# Minibinder variants against Pyropia yezoensis ycf54

The target is the uncharacterized protein ycf54 from Pyropia yezoensis.

Target sequence: MTTYYFALASQNFLLVQEPLEEVFRERVNYYQSNNKAIDFWLIPNPSFLEKPEMISFKNLVPKDAVAIISTNPIFINWLKLRIGYICIGQFEDNLQLSEESLNITVLTDKI

Starting binder sequence: SSPREELYRLFDRLPEYKIRGMIRRVEDFIRRLEAAGGLSEEERILLSDLRRTLAIARQYMREHQ

The two are predicted to dock like this:
């Protein structure tokens, strides 16, 4: 059972309006410079929102949601400080979330 | 790219009010961490990162006012 922390917003806000790719590029470089393994992932249309305990989050972002998740709560708090106007939360699961995630390097390479 | 160059690239894509908003949030959070005392190792690392980010953001605002 793993605790995942998340930042949640609409895809339009987070992937189009905000310069998320620059935020990720900066943070990936910071992790690499400190020999730290990437512990955050981007999940469009996250299935964890369908859990009953997530109904309030589902109601806040009912369509075309995207989540950034991490096992590190400090990283998620850092995101909220940098971007603002995103919802944060947590859930516990033993699912393979890596199967839903986008490769961050693909996102940073699109620019 | 240096950390400054990367943050300047980010700030170039943001309207001024978003940069100011980020500065305010970071300043408020730093104040709370400093007041709490007894920081964990992860909190100390975060504080160092936020102080660096804040310094770079303030310099950006001075240069682009």
């Amino acid at each position: 059972m793993t605790t995942y922390y998340f930042a949640l917003a609409s895809q339009n806000f987070l992937l189009v309006q905000e310069p998320l790719e620059e935020v990720f590029r900066e943070r990936v470089n910071y992790y690499q410079s400190n020999n730290k393994a990437i512990d955050f992932w981007l999940i469009p249309n996250p299935s964890f929102l369908e859990k009953p305990e997530m109904i309030s989050f589902k109601n806040l972002v009912p369509k075309d949601a995207v989540a950034i998740i991490s096992t590190n709560p400090i990283f998620i708090n850092w995101l909220k400080l940098r971007i603002g106007y995103i919802c944060i939360g947590q859930f516990e699961d033993n699912l393979q979330l890596s199967e839903e995630s986008l490769n961050i390097t693909v996102l940073t390479d699109k620019i | 790219s240096s950390p400054r160059e990367e943050l300047y690239r980010l700030f170039d894509r943001l309207p001024e009010y978003k940069i100011r908003g980020m500065i305010r949030r970071v300043e408020d959070f730093i104040r709370r961490l400093e007041a709490a005392g007894g920081l964990s190792e992860e909190e100390r690392i975060l504080l160092s990162d936020l102080r660096r980010t804040l310094a770079i953001a303030r310099q950006y605002m001075r240069e682009h006012q």

All structures and binding outcomes here are computational predictions, and none has been measured.

Trial 1. The starting design is the first reference, and the mutations are M22V and R52V. Binder M22, on helix 2, rests against target R82, while binder R52, on helix 3, forms a salt bridge with target E26. With this pair on the binder, predicted binding is far down against the reference. The model cannot place the variant reliably. Shortening the methionine and removing a charge pair could each cost binding, but their effects are not separated.

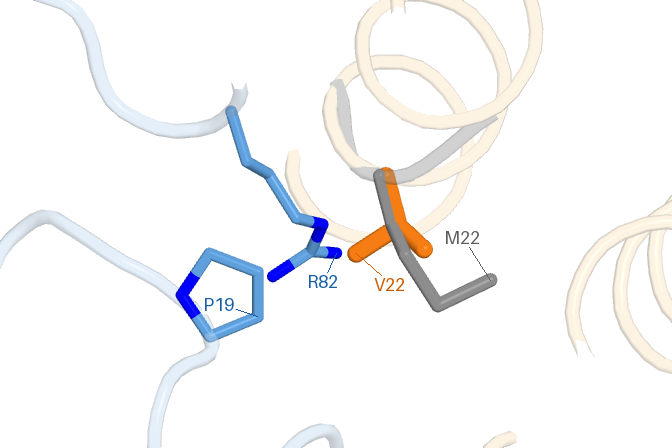
Binder M22V with target P19 and R82, showing the old side chain in gray, the new one in orange and target residues in blue. The close-ups each come from a single predicted structure, whose polar contacts are dashed; the text counts only contacts that most of the models share.

Trial 2. M22W enlarges the binder side chain beside target R82, and D49A removes a helix 3 carboxylate that pairs with target R27 and hydrogen-bonds to target W78. Introduce both and what you get is a steep decline in predicted binding. No dependable pose emerges. The rigid indole may fit poorly where methionine can bend, or the polar contacts of D49 may be missed.

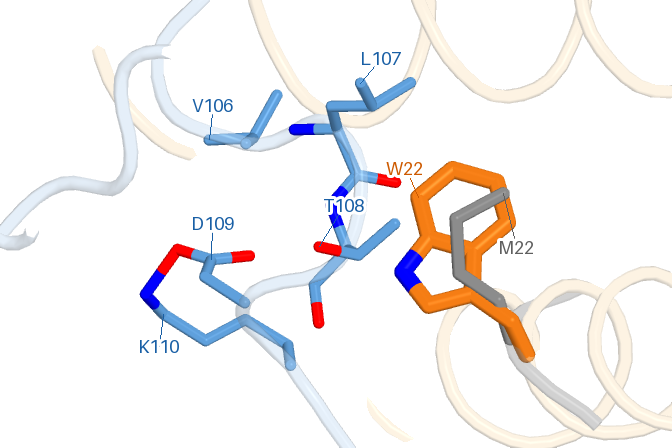
Binder M22W with target residues V106 through K110.

Trial 3. R9Y and L10E on helix 1 accompany M22W. In the reference, binder R9 forms a salt bridge with target E22, binder L10 covers target P19, E22 and V23, and binder M22 meets target R82. All told, this variant is predicted to bind far more weakly. Its placement is uncertain. L10E is a plausible cause, since it puts a negative charge on a partly nonpolar patch next to a target glutamate, although the other mutations may contribute.

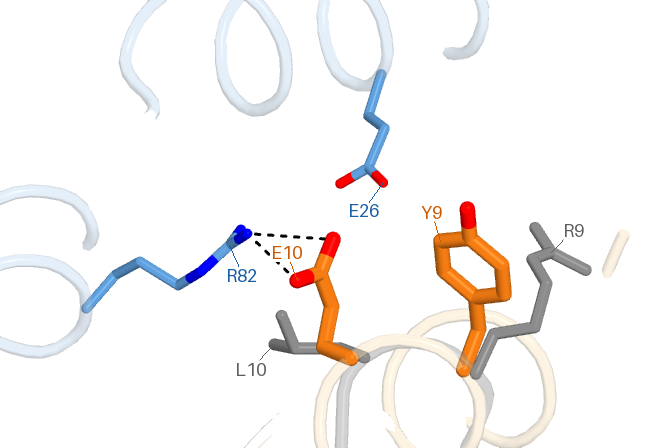
Binder L10E and R9Y with target E26 and R82.

Trial 4. The mutations are R13K, F29E and T53D. Binder R13 lies over target P19 and E22 and pairs with target E21, binder F29 leans on target L81, and binder T53 only grazes target R82. As a result of these changes, much of the predicted affinity is lost. There is no trustworthy pose to interpret. One possibility is that this reference depends on the nonpolar contact of F29.

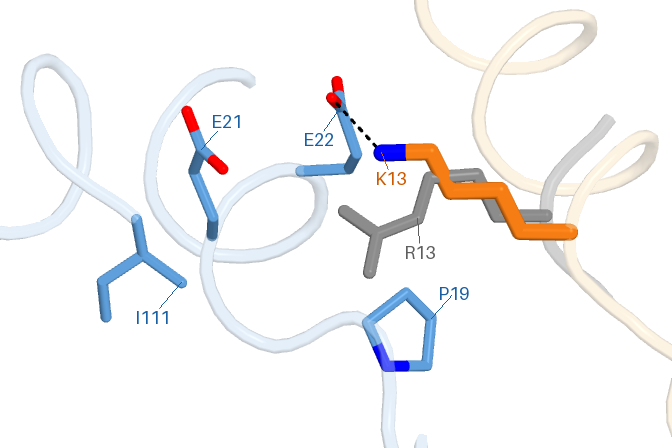
Binder R13K with target P19, E21, E22 and I111.

Trial 5. L46F is made alone, at a helix 3 leucine that sits against target I74 and W78. With this variant, modelled affinity is greatly decreased relative to the reference. The binder has no well-defined placement, so contacts cannot explain the drop. Phenylalanine keeps the site hydrophobic, which suggests that its size or shape is hard to accommodate in this particular sequence.

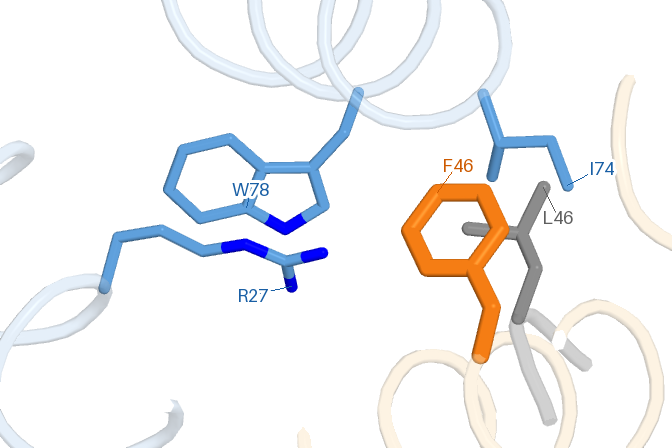
Binder L46F with target R27, I74 and W78.

Trial 6. R13N, M22F and D49E alter all three binder helices. They replace, respectively, the salt bridge partner of target E21, the methionine against target R82, and the aspartate that engages target R27 and W78. With these on the binder, computed binding is sharply down, and the bound arrangement is unresolved. Asparagine cannot supply a positive charge, and the extra length of glutamate may misalign polar contacts, but no single mutation can be blamed.

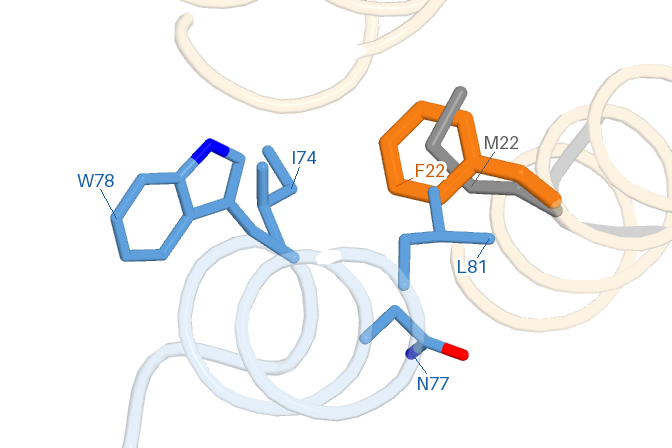
Binder M22F with target I74, N77, W78 and L81.

Trial 7. R13W, K18Y and M22Y put aromatic rings in place of flexible side chains. Binder R13 and K18 form salt bridges with target E21 and E18, respectively, and binder M22 touches target R82. Introducing the set brings a large decline in expected binding. The model settles on no reliable complex. A reasonable inference is that this acidic stretch of the target prefers positive partners to added bulk.

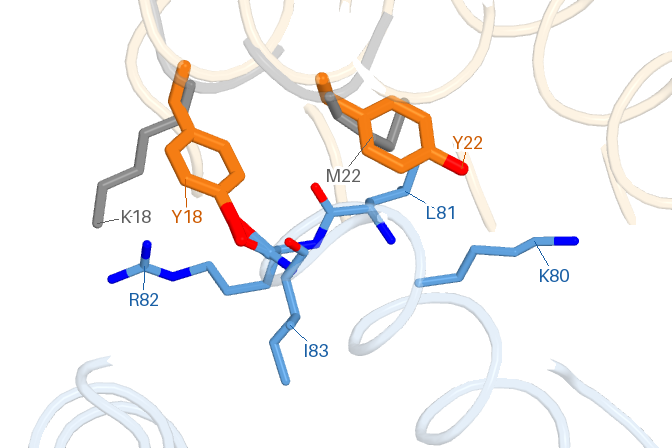
Binder K18Y and M22Y with target K80, L81, R82 and I83.

Trial 8. E42D shortens a helix 3 side chain that lies against target I74. All told, the variant is predicted to bind about as well as the reference, and it is not carried forward. Binder D42 only brushes I74, while elsewhere binder R25 gains a hydrogen bond to the backbone of target K80 and binder E6 comes near the like-charged target E26. The packing at position 42 seems minor, or these small shifts offset one another.

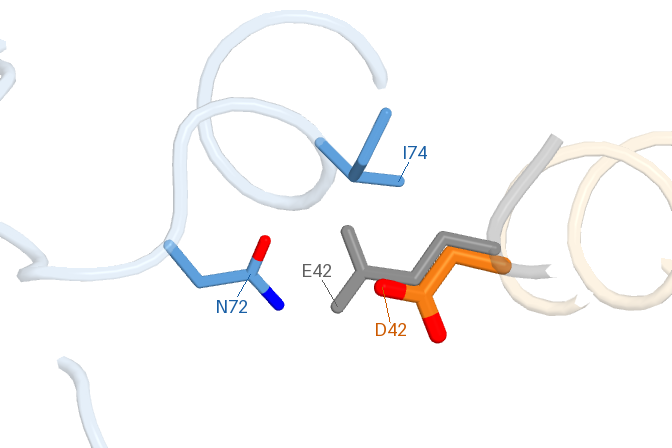
Binder E42D with target N72 and I74.

Trial 9. F29L, L46I and R52M change the binder residues that meet target L81, target I74 and W78, and target E26, respectively. As a result, predicted affinity falls a long way. No pose is firm enough to show new contacts. Although the first two mutations stay hydrophobic, a smaller side chain at 29 and beta branching at 46 may loosen the fit, and methionine cannot keep the salt bridge of R52.

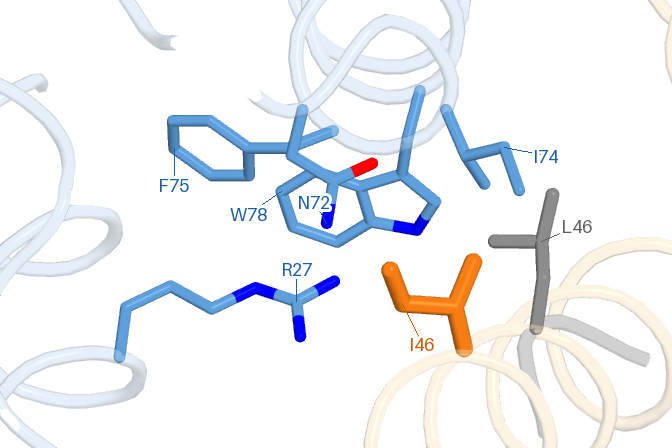
Binder L46I with target R27, N72, I74, F75 and W78.

Trial 10. R13N, R25F and F29E come together. Binder R25, on helix 2, hydrogen-bonds to the backbone of target L81 and R82, binder F29 also touches L81, and binder R13 pairs with target E21. For this variant, computed affinity is much lower than for the reference. Its binding geometry is unclear. Phenylalanine cannot donate hydrogen bonds to the carbonyls at the end of a target helix, which may matter alongside the charge lost at position 13.

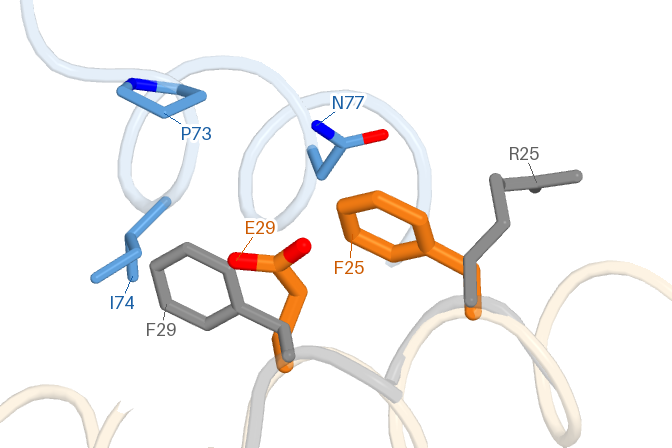
Binder R25F and F29E with target P73, I74 and N77.

Trial 11. L14A trims a binder loop residue resting on target P19, K18R changes the partner of target E18, and T53D adds a charge at a site that skims target R82. With the three on the binder, predicted binding is far down, so the starting design remains the reference. The model offers no convincing placement. Reduced cover over P19 is one possible cause, but it is not tested alone.

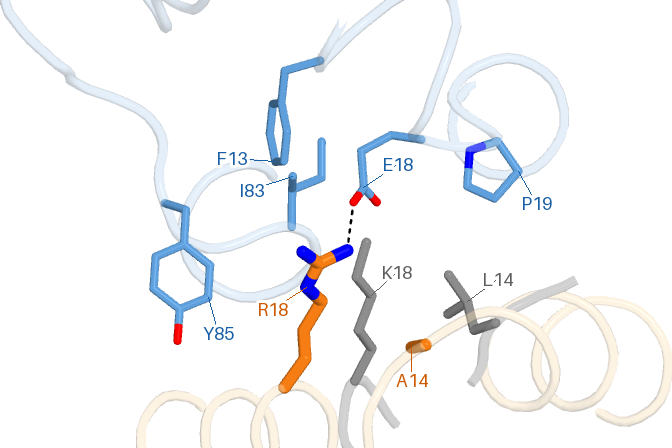
Binder K18R and L14A with target F13, E18, P19, I83 and Y85.

Trial 12. L10W is combined with R13K and L46F. Binder L10 sits on target P19, E22 and V23, binder R13 pairs with target E21, and binder L46 contacts target I74 and W78. Introduce these and you get a large improvement in predicted binding, making this the new reference. W10 keeps the leucine's contacts and also reaches target R82, K13 forms salt bridges with both E21 and E22, and F46 stays on I74 and W78. Binder D49 loses its bridge to target R27. Since L46F alone is strongly unfavorable, its effect evidently depends on its companions. The wider reach of W10 may steady the interface, though K13 could share the credit.

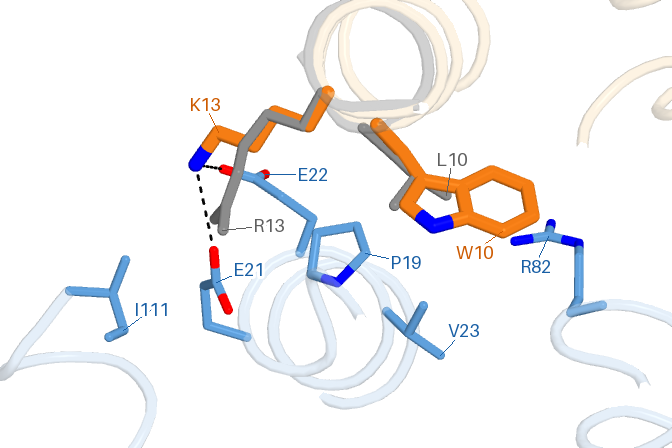
Binder L10W and R13K with target P19, E21, E22, V23, R82 and I111.

Trial 13. W10Y exchanges the binder ring that spans target P19, E22, V23 and R82. All told, the variant is predicted to bind slightly more strongly, and it becomes the reference. Y10 touches the same residues and adds a hydrogen bond to the backbone of R82. The small gain probably comes from a ring that preserves the packing while presenting a hydroxyl to the target's main chain.

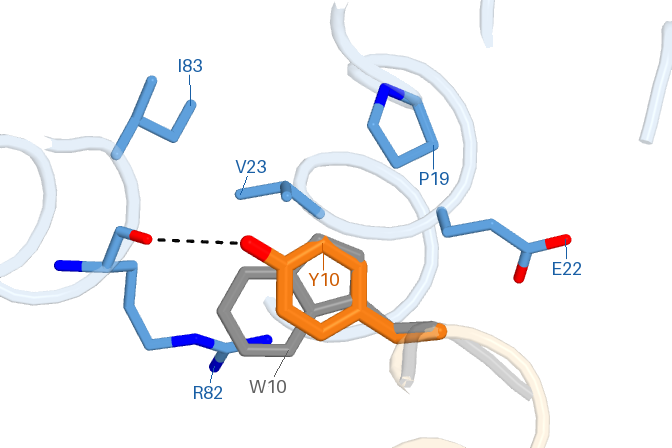
Binder W10Y with target P19, E22, V23, R82 and I83.

Trial 14. F29E and T53D add acidic side chains to helices 2 and 3. In the reference, binder F29 lies against target L81 and binder T53 has no persistent target contact. As a result of the pair, a little predicted affinity is gained, and both are carried forward. E29 still touches L81 and hydrogen-bonds to target N77, while D53 forms a salt bridge with target R82, though it sits near the like-charged target E26. Binder R25 and D49 gain hydrogen bonds to the target K80 backbone and target Y30, respectively. Both mutations also appear with K13 in the much weaker variant of trial 4, so these polar contacts may pay off only once Y10, F46 or both are present.

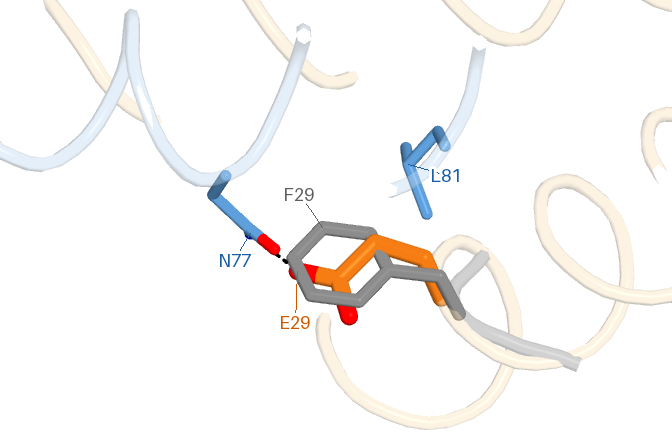
Binder F29E with target N77 and L81.

Trial 15. E6G removes a helix 1 side chain that hydrogen-bonds to target N29, and D53M replaces the aspartate paired with target R82. For this variant, modelled affinity roughly matches the reference, which is kept. G6 makes no lasting contact, M53 lies against R82, and binder E42 loses its contacts with target N72 and I74. New packing and relief of repulsion from target E26 may balance the lost polar contacts.

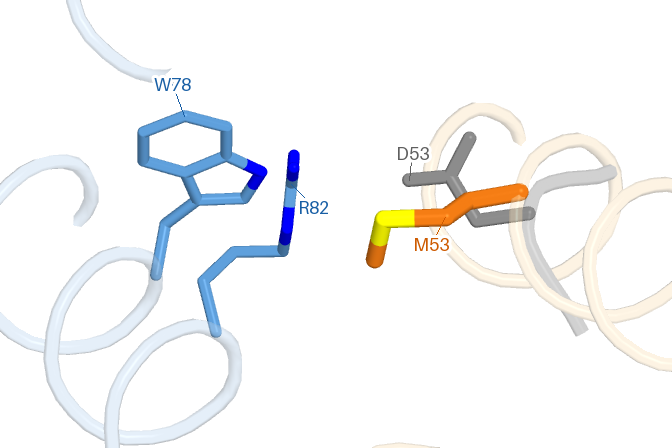
Binder D53M with target W78 and R82.

The best design overall comes from trial 14. It carries L10Y, R13K, F29E, L46F and T53D, has a confidently modelled interface, and is predicted to bind far better than the start.

Final binder sequence: SSPREELYRYFDKLPEYKIRGMIRRVEDEIRRLEAAGGLSEEERIFLSDLRRDLAIARQYMREHQ

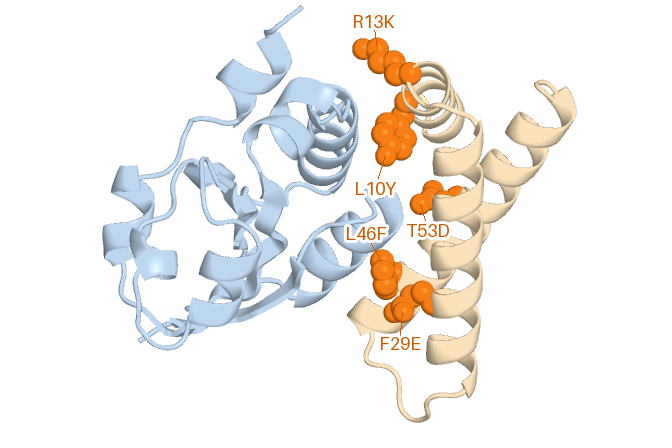
The whole final complex, with the target in pale blue, the binder in pale orange and side chains that differ from the start as orange spheres.

The predictions favor an aromatic residue at binder position 10 that spans target P19, E22, V23 and R82, with tyrosine slightly ahead of tryptophan. The best designs also keep positive side chains at 13 and 18 for target E21, E22 and E18, and an arginine at 25 for the target backbone around L81. Nonpolar binder residues supply further packing: L14 on target P19, M22 on target R82, F46 on target I74 and W78, and L50 on target L81. Most of these roles are inferred from contacts and combined mutations. With them in place, acidic residues at 29 and 53 together add a little, while positions 6, 42 and 53 appear to allow some variation.

The predictions disfavor L46F on its own, as well as combinations that put an acid at binder position 10, remove the positive charge at 13, 18 or 25, or replace M22. Above all, they favor judging a mutation in its context, since F46, E29 and D53 each occur both in much weaker variants and in the best design.